# Tuning an antibody against a bacterial COP-associated protein

The target is a bacterial COP-associated protein, or one domain of it, and the binder is an antibody Fv.

Target: MKTLKIKGMSCQHCVKSVKKALEEIEGISNVAVDLQTGEATFEETRPVDGSIIREKIQKAGYELG

Starting binder: VH: QVQLVQSGAEVKKPGSSVKVSCKASGGTFEGGLLSWVRQAPGQGLEWMGWIRPHHGDANYAQKFQGRVIITADESSNTAYMELNSLKSEDTAVYYCAKRVFTEVYYGGYTTYKIRDIWGQGTMVTVSS VL: DIVLTQTPLSLPVSLGDQASISCRSSQSLEDSFGENSLHWYLQKPGQSPKLLIYKASNRASGVPDRFSGSGSGTDFTLKISRVEAEDLGVYFCSQTWDVNSITFGAGTKLELK

Predicted structure:
């Protein structure tokens, strides 16, 4: 299980968007996003390149902590 | 090709308001942020705030909090920036801008190319 | 707010010169994956800014390879190996590390001697 800090989330729409962005990445499962802590957690079913995660999050309009 | 097309130049008196439009042409706003940035004559760039057009949530630079309202109408592919209580110091070119991420398939995996699109700018002149 | 300090503010050159522009951040712009949210723009007179370099070192599409970006953390550099007339204008750095408070450097004017 991995944990990411996500900057820029302000509402439940943001939670849904971050969850969707991460779920679109092949090899990521069990995504949970907590608005109050600004954290996303997930499991990797195979190794996932961190640059892909970063770019998906940035494309959605957020940044990594 | 998506372009950002802004409304025309405006001349305003101090104390009034201006509302500048920014329309996506040749496509739609996608996900992500649309920012408003201004530049006073001979000066640098100053970020005013952004909106997520798909969500409607906006965030403002502290300097403009309380004076700026950024909105979007997704059905018309148009975003707006309204600046209230205008002062002569607000004389500037106002730009809308969006970062675009294009998927690229290479070597059996996906990556992204990043570019910006900027509107042509809207000159707002505040004079008495 | 994250302050970006550019030096020099004015850089007179002759065509063919090397040029180097510094951007220093008041805090690290590095994320947990080791990438830096620092970008470089060129603005020519009468035009909108144009992205040159994103994430410290990646050239945007169509940008000649004489442009290069480097640095990490708080110190970043844009280099032009051989200045051409089309490179004249004002260069800005910008950070998106704090997505809720995006900031720009004051600019560096690249101009002929």
């Amino acid at each position: 299980m991995k944990t990411l800090k996500i900057k820029g989330m302000s509402c439940q729409h943001c939670v849904k968007s971050v969850k969707k962005a991460l779920e679109e990445i092949e090899g990521i499962s069990n995504v949970a996003v907590d608005l109050q802590t600004g954290e996303a957690t997930f499991e990797e079913t195979r190794p996932v390149d961190g640059s892909i995660i970063r770019e998906k999050i940035q494309k959605a309009g957020y940044e990594l902590g | 090709q998506v372009q950002l097309v802004q409304s025309g130049a405006e001349v305003k008196k101090p104390g009034s308001s201006v509302k500048v439009s920014c329309k996506a042409s040749g496509g739609t706003f996608e996900g992500g942020l649309l920012s408003w940035v201004r530049q006073a004559p001979g000066q640098g760039l100053e970020w005013m705030g952004w909106i997520r057009p798909h969500h409607g949530d906006a965030n403002y630079a502290q300097k403009f909090q309380g004076r700026v309202i950024i909105t979007a109408d997704e059905s018309s592919n148009t975003a707006y920036m309204e600046l209230n209580s205008l002062k002569s110091e607000d004389t500037a070119v106002y730009y809308c801008a969006k970062r675009v991420f294009t998927e690229v398939y290479y070597g059996g995996y996906t990556t992204y190319k990043i570019r910006d699109i900027w509107g042509q700018g809207t000159m707002v002149t505040v004079s008495s | 707010d994250i302050v970006l300090t550019q030096t020099p503010l004015s850089l007179p050159v002759s065509l063919g010169d090397q040029a180097s522009i510094s951007c220093r951040s008041s805090q690290s712009l590095e994320d947990s994956f080791g990438e830096n949210s620092l970008h470089w723009y060129l603005q020519k007179p009468g035009q909108s800014p144009k992205l040159l370099i994103y994430k410290a070192s990646n050239r945007a599409s169509g940008v000649p390879d004489r442009f290069s970006g480097s640095g990490s953390g708080t110190d970043f550099t844009l280099k032009i190996s051989r200045v051409e007339a089309e490179d004249l204008g004002v260069y800005f750095c910008s950070q998106t590390w704090d997505v809720n408070s995006i900031t720009f450097g004051a600019g560096t004017k690249l101009e002929l001697k």

The site spans helical residues H13, C14, S17 and much of I52–A60, the strand T3–K5, and loop residues K7, G8, S10 and G61–G65. Target residues carry no prefix, H: and L: mark the binder's heavy and light chains, and numbering is sequential along each chain.

All structures and outcomes here are computed, with no experimental check. Each mutant is built on and compared with the incumbent, the best design so far.

## L:V99R

Q: Which direction does predicted affinity move with L:V99R?

A: Sharply downward. In CDR-L3, L:V99 rests against K7 and E63, and the mutant has no reliable pose. Arginine could pair with E63, but may be too long or be repelled by K7.

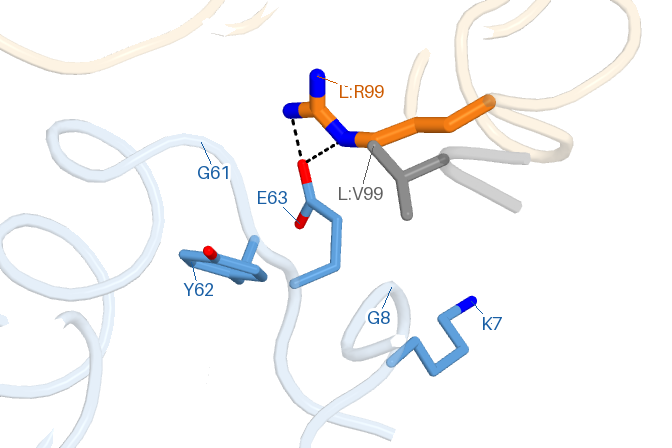
L:V99R near K7, G8 and E63, with the old side chain gray, the new one orange and target residues blue. In every panel, a dashed line is a polar contact in that particular model; a bond that most other predictions lack is treated as absent in the text.

## H:R52Q + L:V99P

Q: Does H:R52Q + L:V99P raise, lower or preserve binding?

A: It greatly lowers predicted binding, and the pose becomes uncertain. H:R52 in CDR-H2 hydrogen-bonds to the G8 and G61 backbones and lies against Y62. Glutamine may fall short of them, while proline may distort CDR-L3.

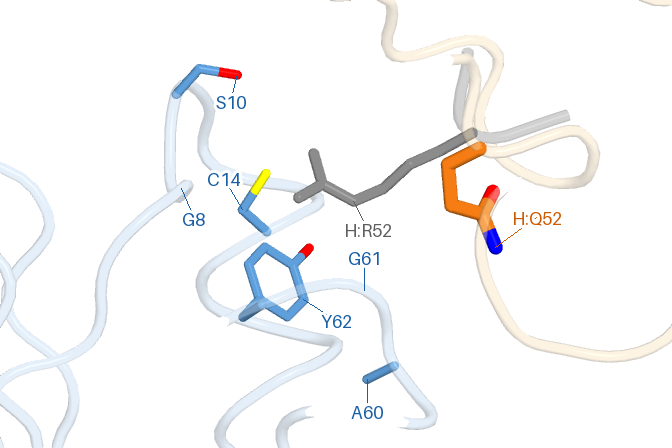
H:R52Q, overlaid on the earlier pose, near G8, G61 and Y62.

## H:Y112E

Q: What's the binding verdict on H:Y112E?

A: Unfavorable: weaker predicted binding, with no dependable pose. H:Y112 in CDR-H3 leans on E55, so glutamate probably trades useful ring surface for repulsion between acids.

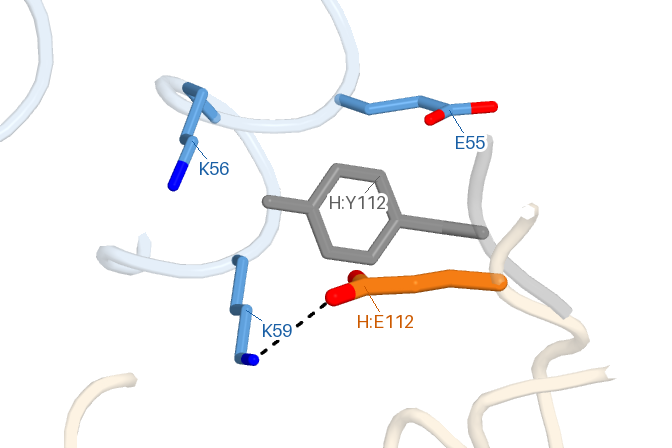
H:Y112E beside E55, K56 and K59.

## H:T111Y + L:S32W

Q: Which way does affinity move with H:T111Y + L:S32W?

A: Downward in the model, which cannot place the mutant reliably. H:T111 only grazes E55, while L:S32 in CDR-L1 hydrogen-bonds to the backbone of the terminal G65. Either large ring could crowd the interface.

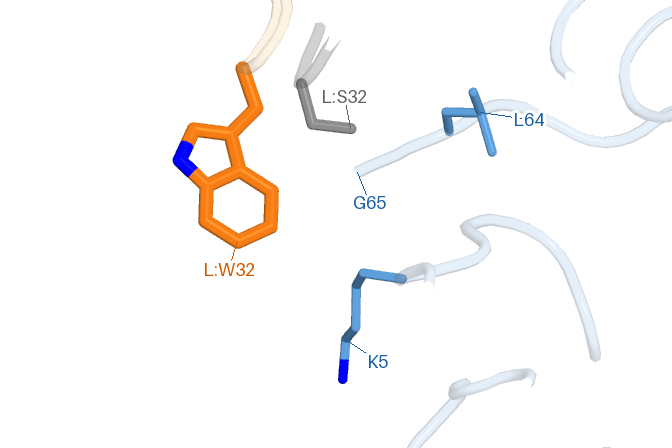
L:S32W beside K5, L64 and G65.

## H:L33S + H:T111G + L:S32F

Q: Does H:L33S + H:T111G + L:S32F raise, lower or preserve binding?

A: It lowers predicted binding and leaves the pose unresolved. Serine may uncover G61, which H:L33 in CDR-H1 covers, and glycine may loosen CDR-H3. Phenylalanine lacks the hydroxyl that L:S32 offers G65. The effects cannot be separated.

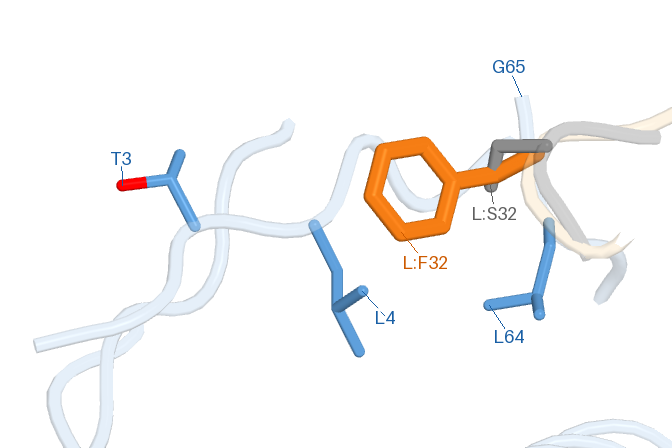
L:S32F beside L4, L64 and G65.

## H:G31S + H:Y112D

Q: What's the verdict on H:G31S + H:Y112D?

A: Unfavorable: weaker modelled binding. H:S31 brushes K59, as glycine does, and also A60. H:D112 forms a salt bridge with K59 and H:T111 gains a hydrogen bond to E55, but these apparently cannot replace tyrosine's packing on E55.

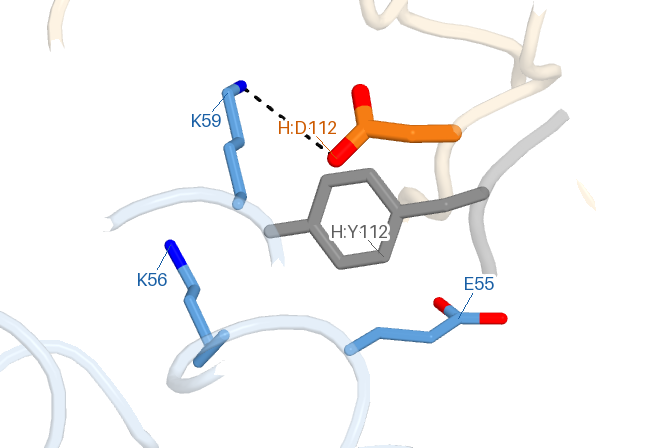
H:Y112D beside E55, K56 and K59.

## H:L33V + L:S37P

Q: Which direction does affinity move with H:L33V + L:S37P?

A: Downward, by prediction. The shorter valine hardly reaches G61. L:S37 skims Q58 and E63, and proline skims only E63. Lost packing or a strained CDR-L1 could be responsible.

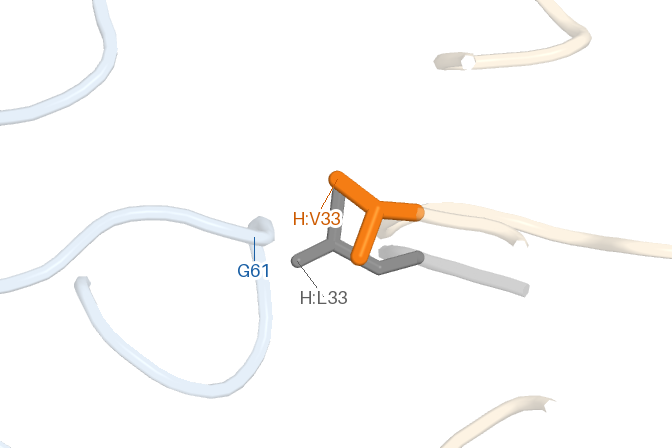
H:L33V beside G61.

## L:F33Y + L:Y54R

Q: Does L:F33Y + L:Y54R raise, lower or preserve binding?

A: It raises predicted binding, and this mutant becomes the incumbent. In CDR-L1, L:Y33 keeps phenylalanine's packing on L4 and L64 but loses G50, I53 and R54. Framework position L:54 makes no lasting contact before or after.

Elsewhere, H:G32 gains a backbone hydrogen bond with K59, H:R52 settles against G61, and H:T111 bonds to E55. The H:D57–S10, L:K55–E55 and L:T96–E63 links disappear. This mixed exchange does not clearly explain the gain or credit either change.

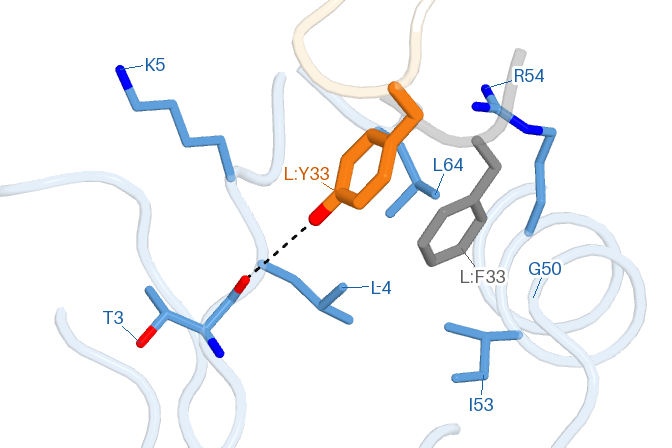
L:F33Y among L4, I53, R54 and L64.

## H:F101V + H:Y109F

Q: What's the binding verdict on H:F101V + H:Y109F?

A: Very unfavorable: much weaker predicted binding, with no trustworthy pose. In CDR-H3, H:F101 lies across Q58 and K59, whereas H:Y109 only grazes I52. Losing the ring at H:101 is the likelier cause, though it is not isolated.

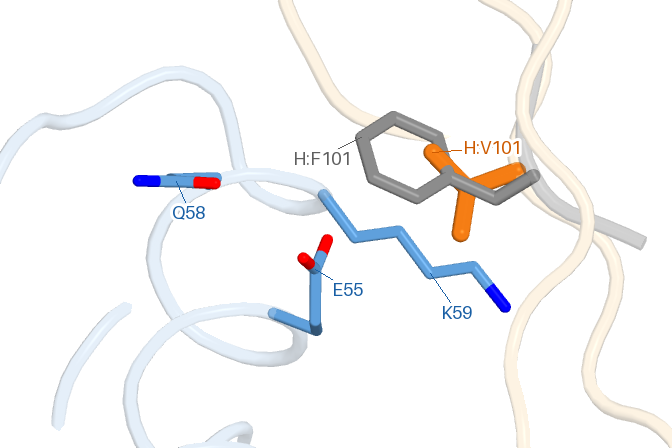
H:F101V beside E55, Q58 and K59.

## L:W97F

Q: Which way does affinity move with L:W97F?

A: Nowhere; predicted affinity stays about level, and the incumbent stands. Phenylalanine gives up tryptophan's packing on K7 but keeps the backbone hydrogen bond to it, suggesting that the main chain matters more at this CDR-L3 position.

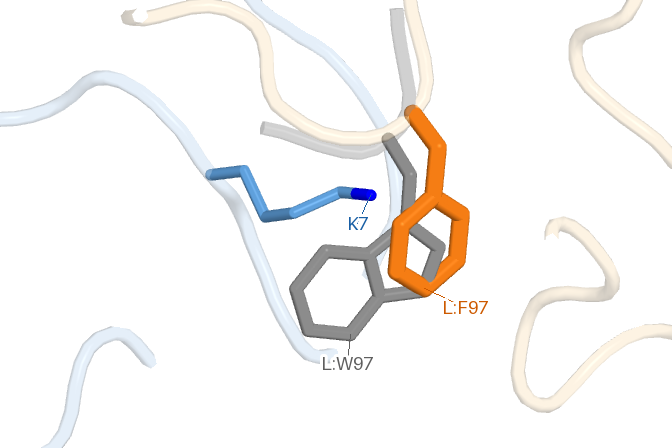
L:W97F beside K7.

## H:Y112T + H:I114Y

Q: Does H:Y112T + H:I114Y raise, lower or preserve binding?

A: It lowers computed binding steeply, and no convincing pose emerges. The incumbent's H:Y112 lies along E55, K56 and K59, hydrogen-bonding to E55 and K56. Threonine probably cannot span that surface, and tyrosine adds bulk where H:I114 meets E55.

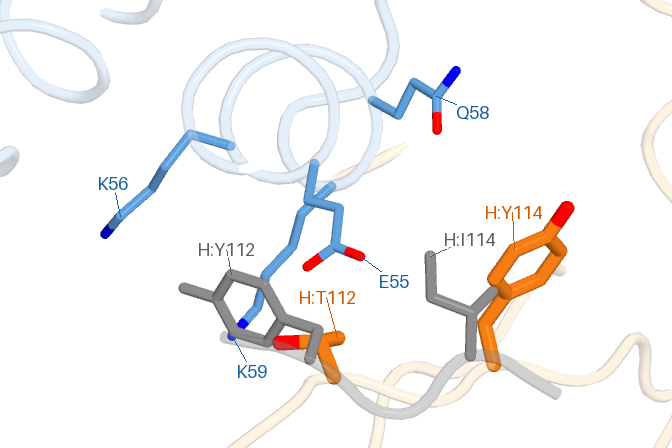
H:Y112T + H:I114Y beside E55, K56, Q58 and K59.

## H:R52W + H:Y109F + L:Y33F

Q: What's the verdict on H:R52W + H:Y109F + L:Y33F?

A: Very unfavorable: far weaker predicted binding and an uncertain pose. Tryptophan is unlikely to reproduce arginine's hydrogen bonds to G8, G61 and Y62. The other changes remove hydroxyls near I52 and near L4 and L64, and may contribute.

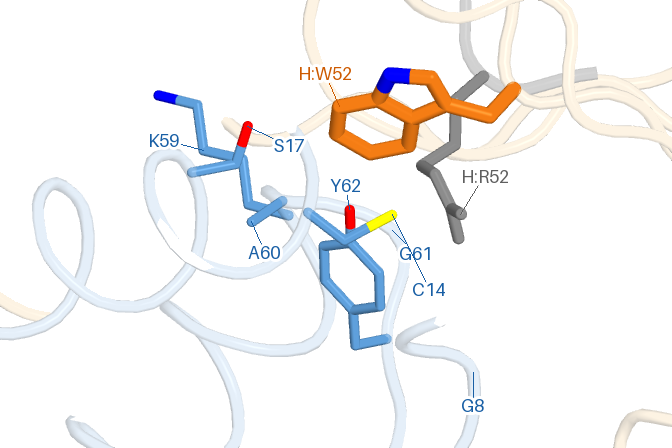
H:R52W among G8, G61 and Y62.

## H:I114Y

Q: Which direction does affinity move with H:I114Y alone?

A: Downward in the prediction. Tyrosine keeps the packing on E55 and adds a hydrogen bond, and L:R54 gains a salt bridge there. However, H:T111 and the H:Y112 backbone lose their bonds to E55, and H:R52 stops packing on G61. The larger ring seems to displace its neighbors.

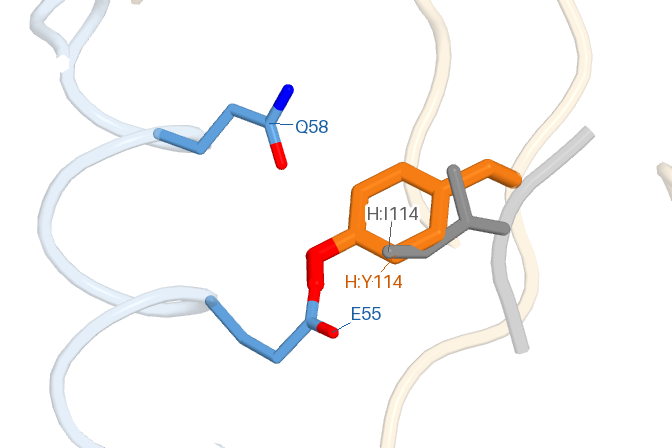
H:I114Y beside E55 and Q58.

## H:I114P + L:D31E

Q: Does H:I114P + L:D31E raise, lower or preserve binding?

A: It lowers predicted binding. L:D31 in CDR-L1 forms a salt bridge with R54, but the longer glutamate merely brushes L64 and G65. Proline still rests on E55, yet H:Y112 loses its packing and backbone bond there, perhaps because the loop shifts. H:R52 also loses its bond to Y62, while H:Y109 gains one to R46.

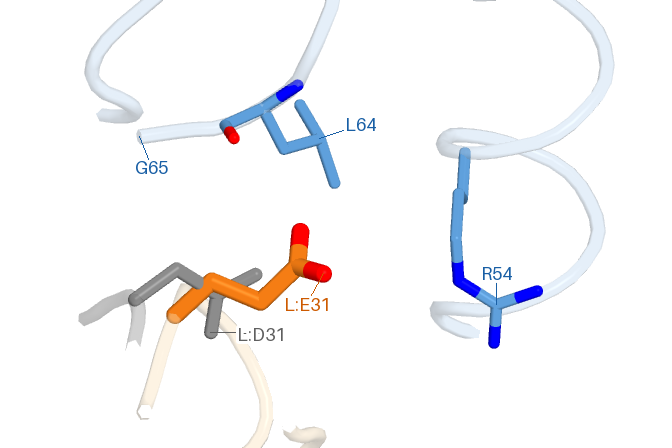
L:D31E near R54, L64 and G65.

## H:F101Y

Q: What's the binding verdict on H:F101Y?

A: Favorable: stronger predicted binding, making this the incumbent. The ring still covers Q58 and K59, and its hydroxyl may suit these polar neighbors, although it shows no bond of its own.

The benefit may be indirect: H:H55 packs against C14, L:E35 bonds to Q58, and L:R54 pairs with E55. Meanwhile, H:G32–K59, H:T111–E55 and the H:R52 packing on G61 are lost.

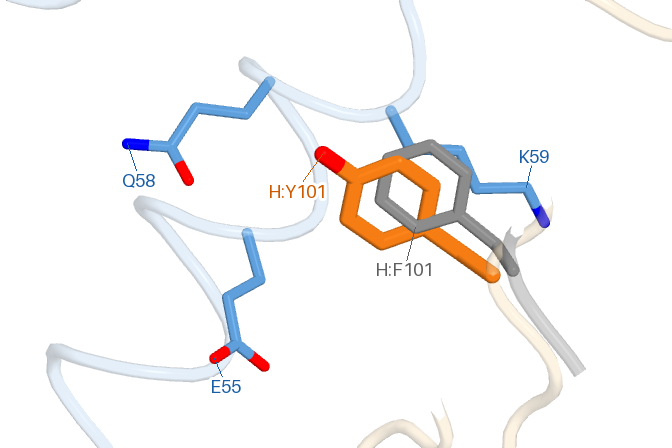
H:F101Y beside E55, Q58 and K59.

## L:S37G + L:W97F + L:V99I

Q: Which way does affinity move with L:S37G + L:W97F + L:V99I?

A: Upward in the model, and all three changes enter the incumbent. L:V99 only skims K7, G8, G61 and E63, whereas isoleucine sits against K7 and E63. L:F97 retains the backbone bond to K7, and glycine drops serine's faint contact with E63. Isoleucine's extra carbon plausibly improves the fit, but is not tested alone.

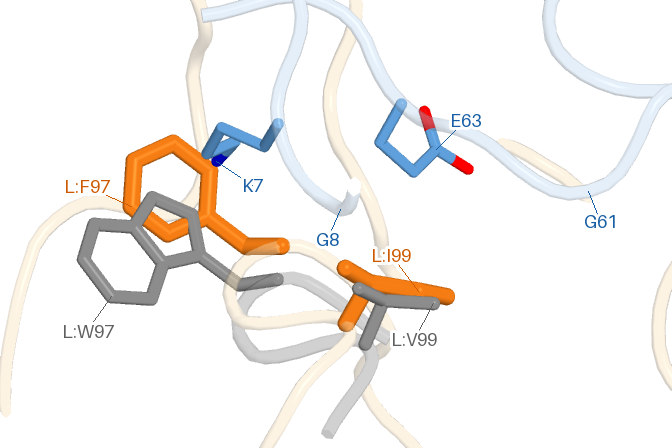
L:V99I + L:W97F near K7, G8, G61 and E63.

## H:G31E + H:Y112D

Q: Does H:G31E + H:Y112D raise, lower or preserve binding?

A: It greatly lowers predicted binding. H:E31 presses on K59, which glycine only grazes, and H:D112 forms a salt bridge with it. L:D31 also pairs with R54, and L:I99 reaches Y62. But the H:Y112 packing on E55 and K59 vanishes, and H:Y101 leaves Q58. Charge pairing again appears a poor substitute for aromatic cover.

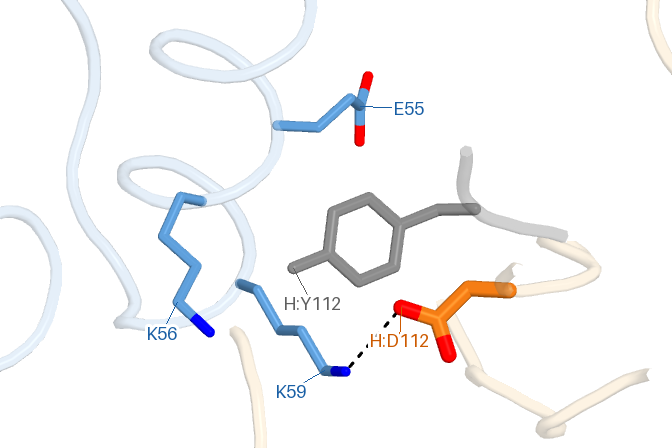
H:Y112D beside E55, K56 and K59.

## The resulting design

The best design carries H:F101Y + L:F33Y + L:S37G + L:Y54R + L:W97F + L:V99I. Its modelled interface is confident, and its predicted binding is far stronger than the start's.

Final binder: VH: QVQLVQSGAEVKKPGSSVKVSCKASGGTFEGGLLSWVRQAPGQGLEWMGWIRPHHGDANYAQKFQGRVIITADESSNTAYMELNSLKSEDTAVYYCAKRVYTEVYYGGYTTYKIRDIWGQGTMVTVSS VL: DIVLTQTPLSLPVSLGDQASISCRSSQSLEDSYGENGLHWYLQKPGQSPKLLIRKASNRASGVPDRFSGSGSGTDFTLKISRVEAEDLGVYFCSQTFDINSITFGAGTKLELK

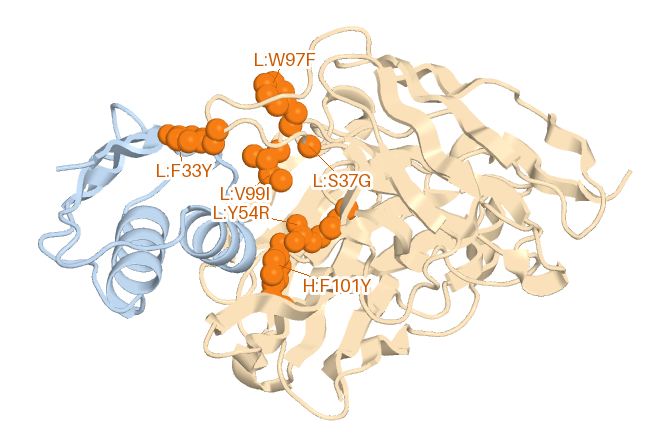
The final complex, with the target pale blue, the binder pale orange and side chains differing from the start as orange spheres.

## What this target wants

Along the E55–K59 helix, the predictions favor tyrosines at H:101 and H:112, with isoleucine at H:114. Long charged and polar side chains apparently offer good surfaces for rings. L:R54 and L:E35 add salt bridges to E55 and R54, respectively.

At the loops, they favor H:R52 bonding to the G8 and G61 backbones, leucine at H:33 over G61, and a small serine at L:32 by G65. K7 and E63 suit a branched aliphatic side chain at L:99, beside a backbone bond from L:97, where either tested ring serves. L:Y33 covers L4, R54 and L64 and bonds to the K5 backbone. H:H55 and H:D57 engage the S10–S17 stretch, but are never varied.

The predictions disfavor acids at H:112, tyrosine at H:114 and arginine at L:99. With less certainty, since these changes come in combinations, they also disfavor replacing H:R52, shrinking H:33 or H:101, and putting rings at L:32. A new salt bridge or hydrogen bond is no guarantee of improvement when it costs existing packing.